A site built largely from nonpolar side chains and exposed backbone poses a problem of fit: a binder must cover the greasy surface while accommodating the polar groups around it. The target here was a phage portal protein from Paenibacillus, possibly a single domain of it, and the binder was a nanobody.

Target sequence: MKLYPASIGVVNVEEIKQGIAKRLKELFPAASVYTEQVEQGFTKPAFFVRQTEGAQKHVMNRRYIRTGTFDIAYFPVPGSSQLIRDCETVRDTLYERLELIPWEGHTYRSSGMRYTLADNVLHFYVSFEVHVMRPKEAVPTMRNLVQEEHIRHD

Starting nanobody: QVQLVESGGGSVQAGGSLRLSCAASGNTSNILAMGWFRQGPGKEREGVASIITSDGSTYYTDSVKGRFTISQDNAKNTIYLQMNSLKPEDTAMYFCAGSSRILLKPLDPNSYDYWGRGTQVTVSS

Predicted complex (target, then binder):
Amino acid sequence: MKLYPASIGVVNVEEIKQGIAKRLKELFPAASVYTEQVEQGFTKPAFFVRQTEGAQKHVMNRRYIRTGTFDIAYFPVPGSSQLIRDCETVRDTLYERLELIPWEGHTYRSSGMRYTLADNVLHFYVSFEVHVMRPKEAVPTMRNLVQEEHIRHD
Amino acid sequence: QVQLVESGGGSVQAGGSLRLSCAASGNTSNILAMGWFRQGPGKEREGVASIITSDGSTYYTDSVKGRFTISQDNAKNTIYLQMNSLKPEDTAMYFCAGSSRILLKPLDPNSYDYWGRGTQVTVSS
């Protein structure tokens, strides 16, 4: 796991969502990828990416772990007997390719993945844990918040 | 069942232009991408250009960028390849292809399910 910069590198959940969306478009260029609610009539095949859960846990001092779980819903092309097979192909590809998500100089590692497949919709859930540092309160030594190296665990 | 029929091949001198057409017929509603591939003498089939049918995104192999343009006319279920500044190295049998696969590498022939018979392009020096 790479060292995170102090408070300047605070991770935004929206960045992870956009990184997932970029990866999906790279992997499945023939599918539409949506990160916001859409109006009726979206084109299939399609992915919808939304955060379903988030949490923050204090570790020690000014260090926190922020978690987020994303639902990647895949809607296959409506049609014949290939629907389930397409969902399984997407599922297996996502298990293989979503472990690391790069975004604008950061790389986010997944902490867990699971899926459900019902009613011809694949729901693929991927979770991320990121380590964040809260800024020190403003005192004459605030400059020590700008650091080049630390980050200590998986 | 999808049928792909190429046209527009022929012979041309270096520096010239040709336009290839590929008409798709049959059950075309499941086609997610279409593209042009080529095979020269003693060579493997390689991707030239492809287009995603839903949003028009295009992909090109490096050797044709700036010289070739792929386009589509969805009303006619047809794609085109405009080939300008042709070189002898472009001499090959050109194939139209279509894919219904969700896992798609746009210029990889192994991602494509449907193939035309091909049209010959010959560029003389």

Residues are numbered sequentially along each chain, without antibody-specific numbering. All structures and effects on binding were computed, and none was measured.

Initially, binder L32 in CDR1 lay against target A30 and P45. In CDR2, I52 covered target P29 and A30, and D55 formed a salt bridge with target K25. In CDR3, I102 contacted target F28, P45, Y74, D86 and V90, L103 met target F28 and T89, and P106 rested on target P29. Each candidate was compared with the template, the best design up to that point.

## Candidate 1

With I to W at position 52, Y to V at 59 and L to F at 104 installed, the nanobody was predicted to be a far inferior binder. All three original residues lay by target P29, although Y59 and L104 only grazed it. The complex could not be modelled reliably; two new aromatic rings may have crowded this loop.

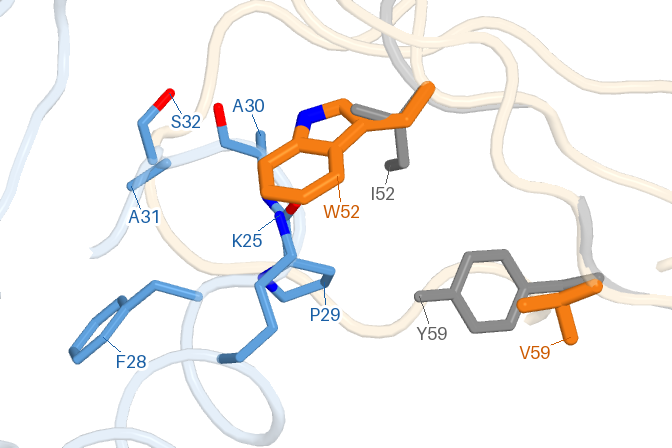
I52W and Y59V near target P29 and A30, overlaid on the template's pose, with old side chains gray, new ones orange and target residues blue. Throughout, dashed lines are the polar contacts of just the one model drawn; the description keeps to bonds found in a majority of the models.

## Candidate 2

Under L to M at position 32, I to A at 52 and I to F at 102, predicted binding was far worse. The mutations altered three nonpolar contacts at once, around target A30 and P45. No dependable arrangement emerged, and the individual effects could not be separated.

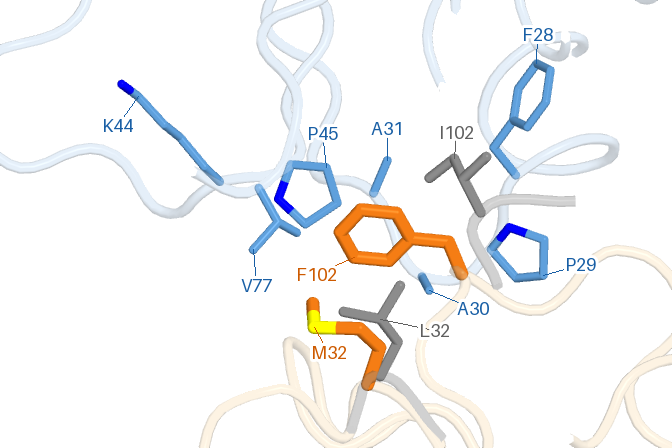
I102F and L32M near target F28, A30 and P45, overlaid on the template's pose.

## Candidate 3

In the variant with Y to D at position 59 and L to I at 104, computed recognition was poorer than in the template. Neither new residue kept a steady contact, where both had brushed target P29, and binder P106 lost its hold on that proline. Reduced cover of P29 plausibly contributed.

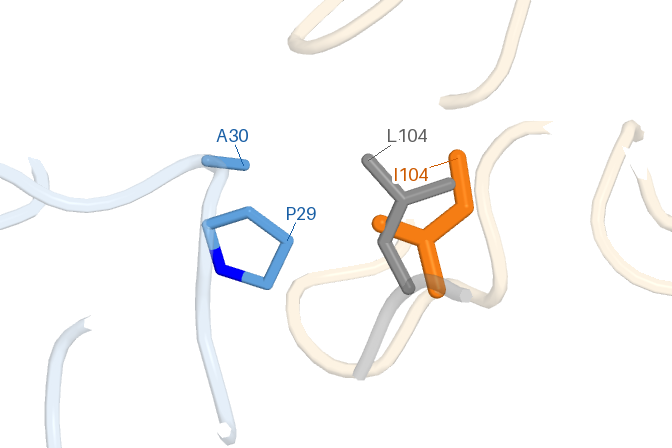
L104I beside target P29 and A30.

## Candidate 4

When S to N was made at position 54, predicted recognition improved. The CDR2 serine had scarcely reached target A30 and T43. Asparagine lay against T43 and hydrogen-bonded to the backbone of target K44, suggesting that its longer amide bridged a gap the hydroxyl could not. This became the template.

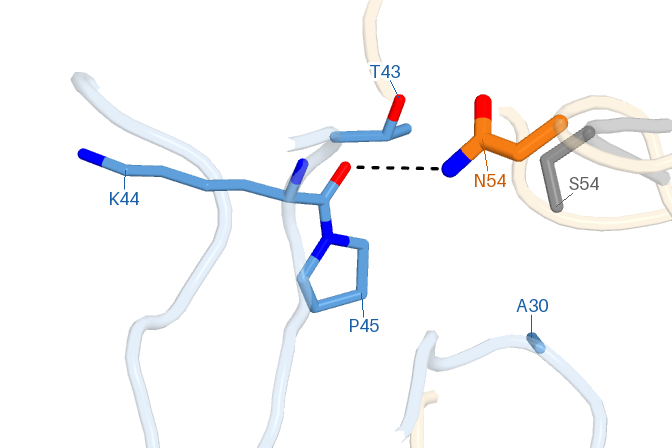
S54N near target T43, K44 and P45.

## Candidate 5

With I to A at position 52 and P to I at 106, the nanobody was predicted to be a superior binder. A52 kept target A30 but released P29, which I106 contacted as the proline had. Binder N54 exchanged T43 and K44 for hydrogen bonds to target S32 and the P45 backbone, while binder L32 lost A30. The smaller residue may have let CDR2 resettle, but neither mutation was tested alone. Both were carried forward.

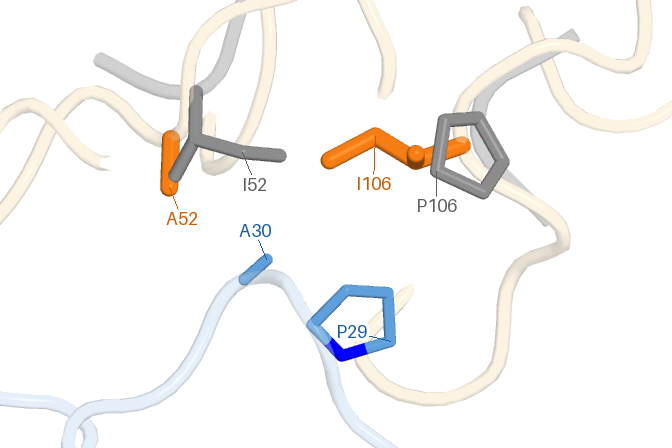
I52A and P106I beside target P29 and A30.

## Candidate 6

Under L to I at position 103, L to Y at 104 and I to Y at 106, modelled binding was much worse. L103 had contacted target F28 and T89, and the other two CDR3 residues had shared P29. The variant could not be placed with confidence, perhaps because two tyrosines were too bulky around one proline.

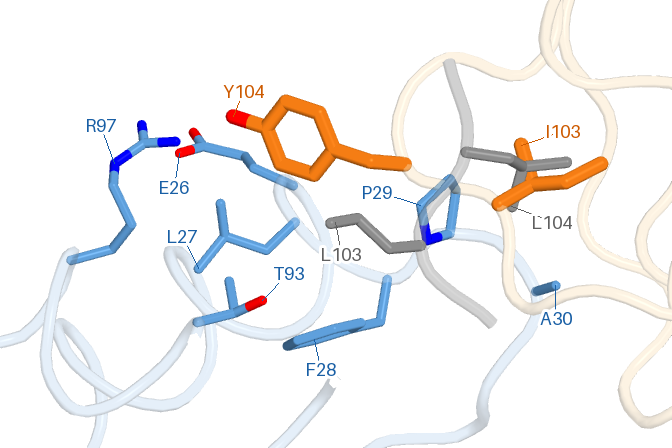
L104Y and L103I near target L27, F28 and P29, overlaid on the template's pose.

## Candidate 7

In the variant with S to T at position 57, L to Y at 104 and I to V at 106, predicted recognition was far poorer. S57 had only skimmed target K25, whereas L104 and I106 lay on P29. The binding mode was again uncertain. Tyrosine at 104, shared with the preceding candidate, was a possible but unproven cause.

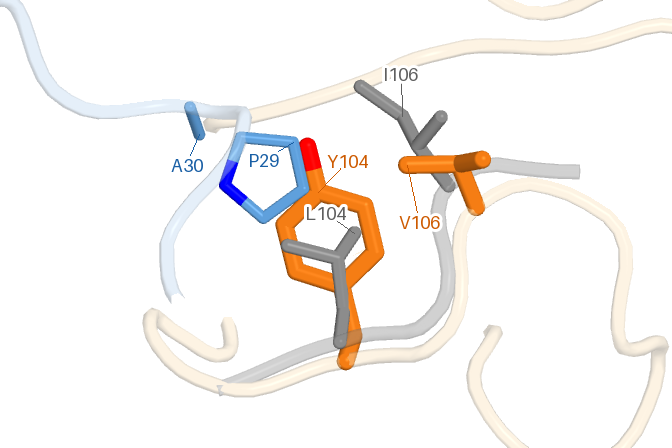
L104Y and I106V beside target P29 and A30.

## Candidate 8

When N to G at position 30, D to E at 55 and L to M at 104 were made, computed recognition improved. G30 gave up a marginal CDR1 contact with target S80 and S81. E55 kept the K25 salt bridge and lay along target A31 and S32, replacing the aspartate's hydrogen bond to S32. M104 retained P29 and formed a backbone-to-backbone hydrogen bond with target L27, which binder L103 now also touched. Binder N54 returned from S32 and P45 to the K44 backbone.

The longer acid and flexible methionine may have allowed closer seating, though no single mutation could be credited. All three entered the template.

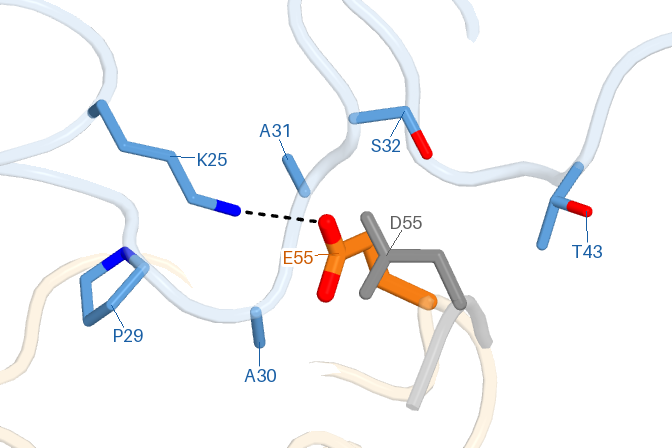
D55E near target K25, A31 and S32.

## Candidate 9

With L to F at position 32 and I to F at 102, the nanobody was expected to be a far inferior binder. Both aliphatic residues had contacted target P45, and I102 also reached Y74, D86, T89 and V90. No credible complex resulted, consistent with rigid rings fitting this patch badly.

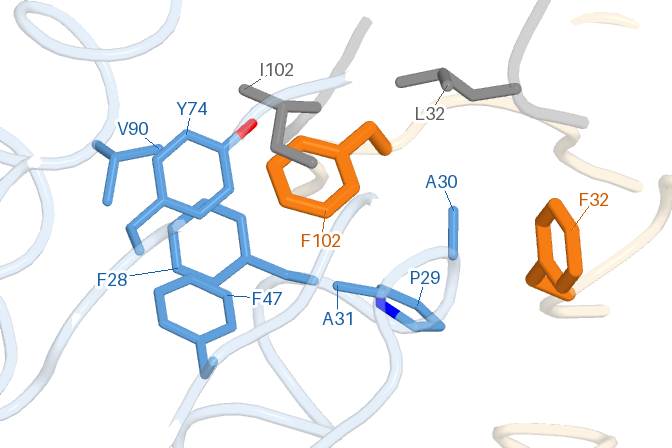
I102F and L32F near target F28, Y74 and V90.

## Candidate 10

Under I to Y at position 102 alone, predicted binding was far worse. The isoleucine's contacts from target P45 to V90 gave way to an unresolved binding mode. This isolated position 102 and, with both phenylalanine candidates, suggested that its niche could not accommodate an aromatic ring.

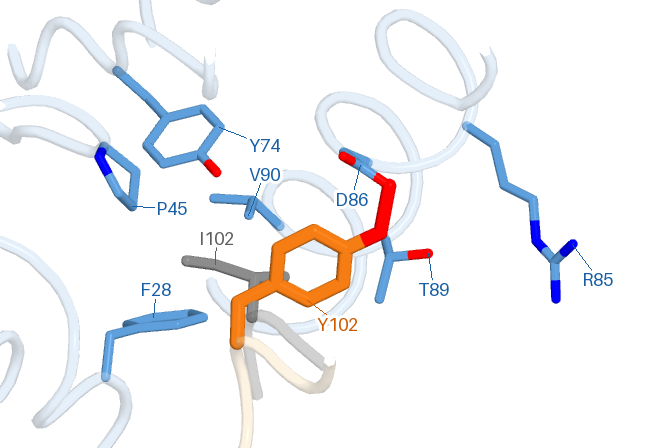
I102Y among target P45, Y74, D86 and V90.

## Candidate 11

In the variant with A to M at position 52, modelled recognition was far poorer than in the template. Methionine added target P29 to the alanine's A30 contact, and binder L32, E55 and I102 also gained contacts. However, binder Y59 lost a hydrogen bond to the P29 backbone, and both L103 and M104 disengaged from target L27. The long side chain may have shifted the nanobody away from L27, at a cost the extra packing did not repay.

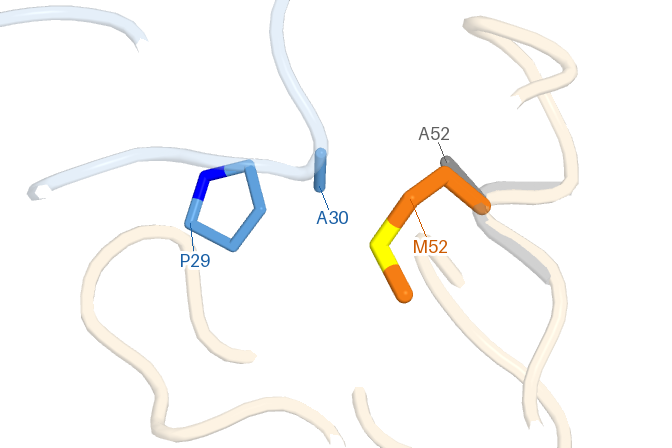
A52M beside target P29 and A30.

## Candidate 12

When L to E at position 32 and M to F at 104 were made, predicted recognition deteriorated sharply. The mutations put a charge where leucine had met target P45 and a ring where methionine had engaged L27 and P29. Either could explain why no trustworthy placement was found.

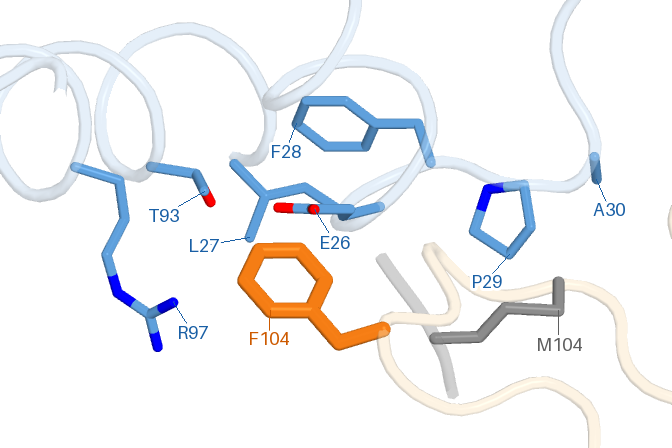
M104F near target L27, F28 and P29, overlaid on the template's pose.

## Candidate 13

With Y to W at position 59 and I to M at 102, the nanobody was predicted to be an inferior binder. W59 traded the P29 backbone hydrogen bond for packing against target K25 and P29. M102 kept target P45 and Y74 and gained F28 and F47, but left D86, T89 and V90. Binder L103 also lost T89, and E55 lost A31. Withdrawal from the helix bearing T89 was a plausible cause, although the two mutations were not separated.

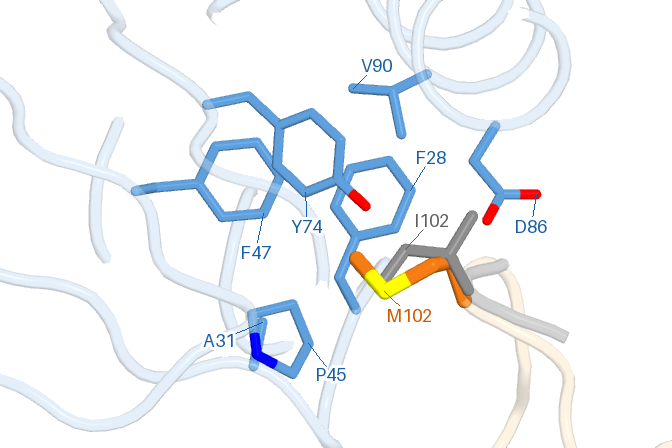
I102M among target F28, P45, F47 and Y74.

## Candidate 14

Under S to G at position 57, computed binding was essentially unaffected. The serine's faint contact with target K25 disappeared, as did the hydrogen bond from binder Y59 to P29, suggesting that neither contributed much. The template was retained.

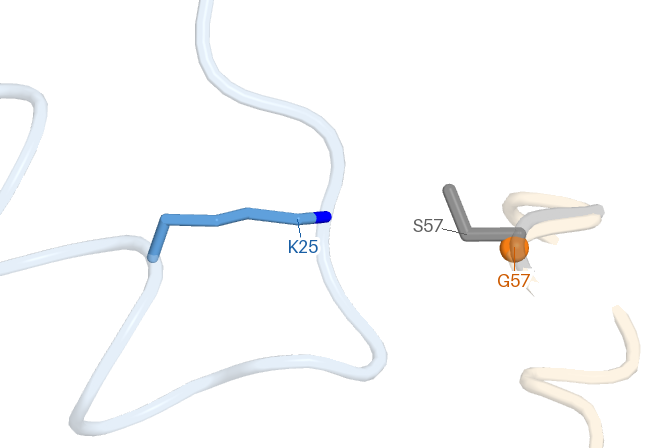
S57G near target K25.

## Candidate 15

In the variant with Y to N at position 59, predicted recognition was about equal to that of the template. Asparagine made no lasting contact in place of the P29 hydrogen bond, while binder I102 gained target F28. That bond again appeared dispensable, and the template stood.

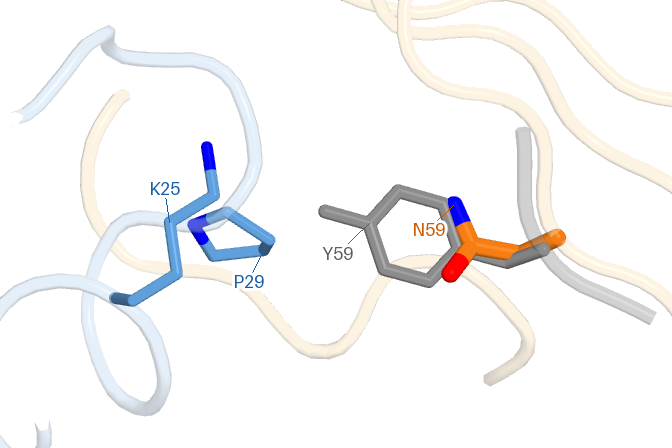
Y59N near target K25 and P29.

## Final design and site preferences

The best design was candidate 8, which combined N30G, I52A, S54N, D55E, L104M and P106I. It was predicted to bind far better than the starting nanobody, with a confidently modelled interface.

Final sequence: QVQLVESGGGSVQAGGSLRLSCAASGNTSGILAMGWFRQGPGKEREGVASIATNEGSTYYTDSVKGRFTISQDNAKNTIYLQMNSLKPEDTAMYFCAGSSRILMKILDPNSYDYWGRGTQVTVSS

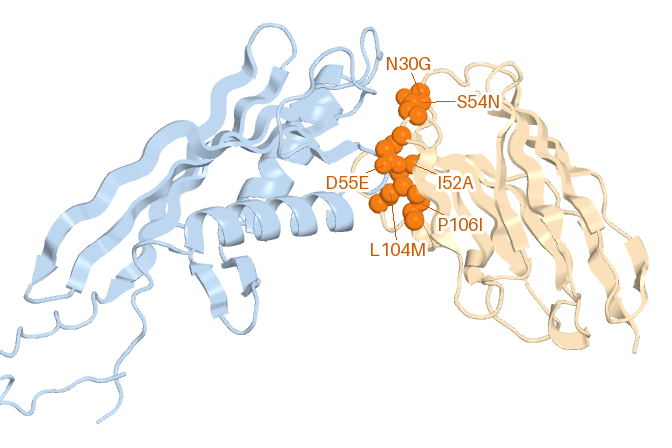
The final complex, with the target pale blue, the binder pale orange and side chains differing from the start as orange spheres.

The predictions favored aliphatic side chains over the target's nonpolar surface: binder L32 on P45, I102 spanning P45, Y74 and the D86 to V90 helix, L103 on L27, F28 and T89, and M104 and I106 on P29, with the M104 backbone bonded to L27. In CDR2 they favored a small residue at 52 against target A30, an amide at 54 reaching the K44 backbone, and an acid at 55 paired with K25. Positions 57 and 59 tolerated glycine and asparagine, respectively.

The clearest substitutions to avoid were tyrosine at 102 and methionine at 52, each strongly disfavored on its own. More broadly, every candidate that introduced an aromatic ring at 32, 52, 102, 104 or 106 was predicted to bind far worse, although most carried other mutations as well.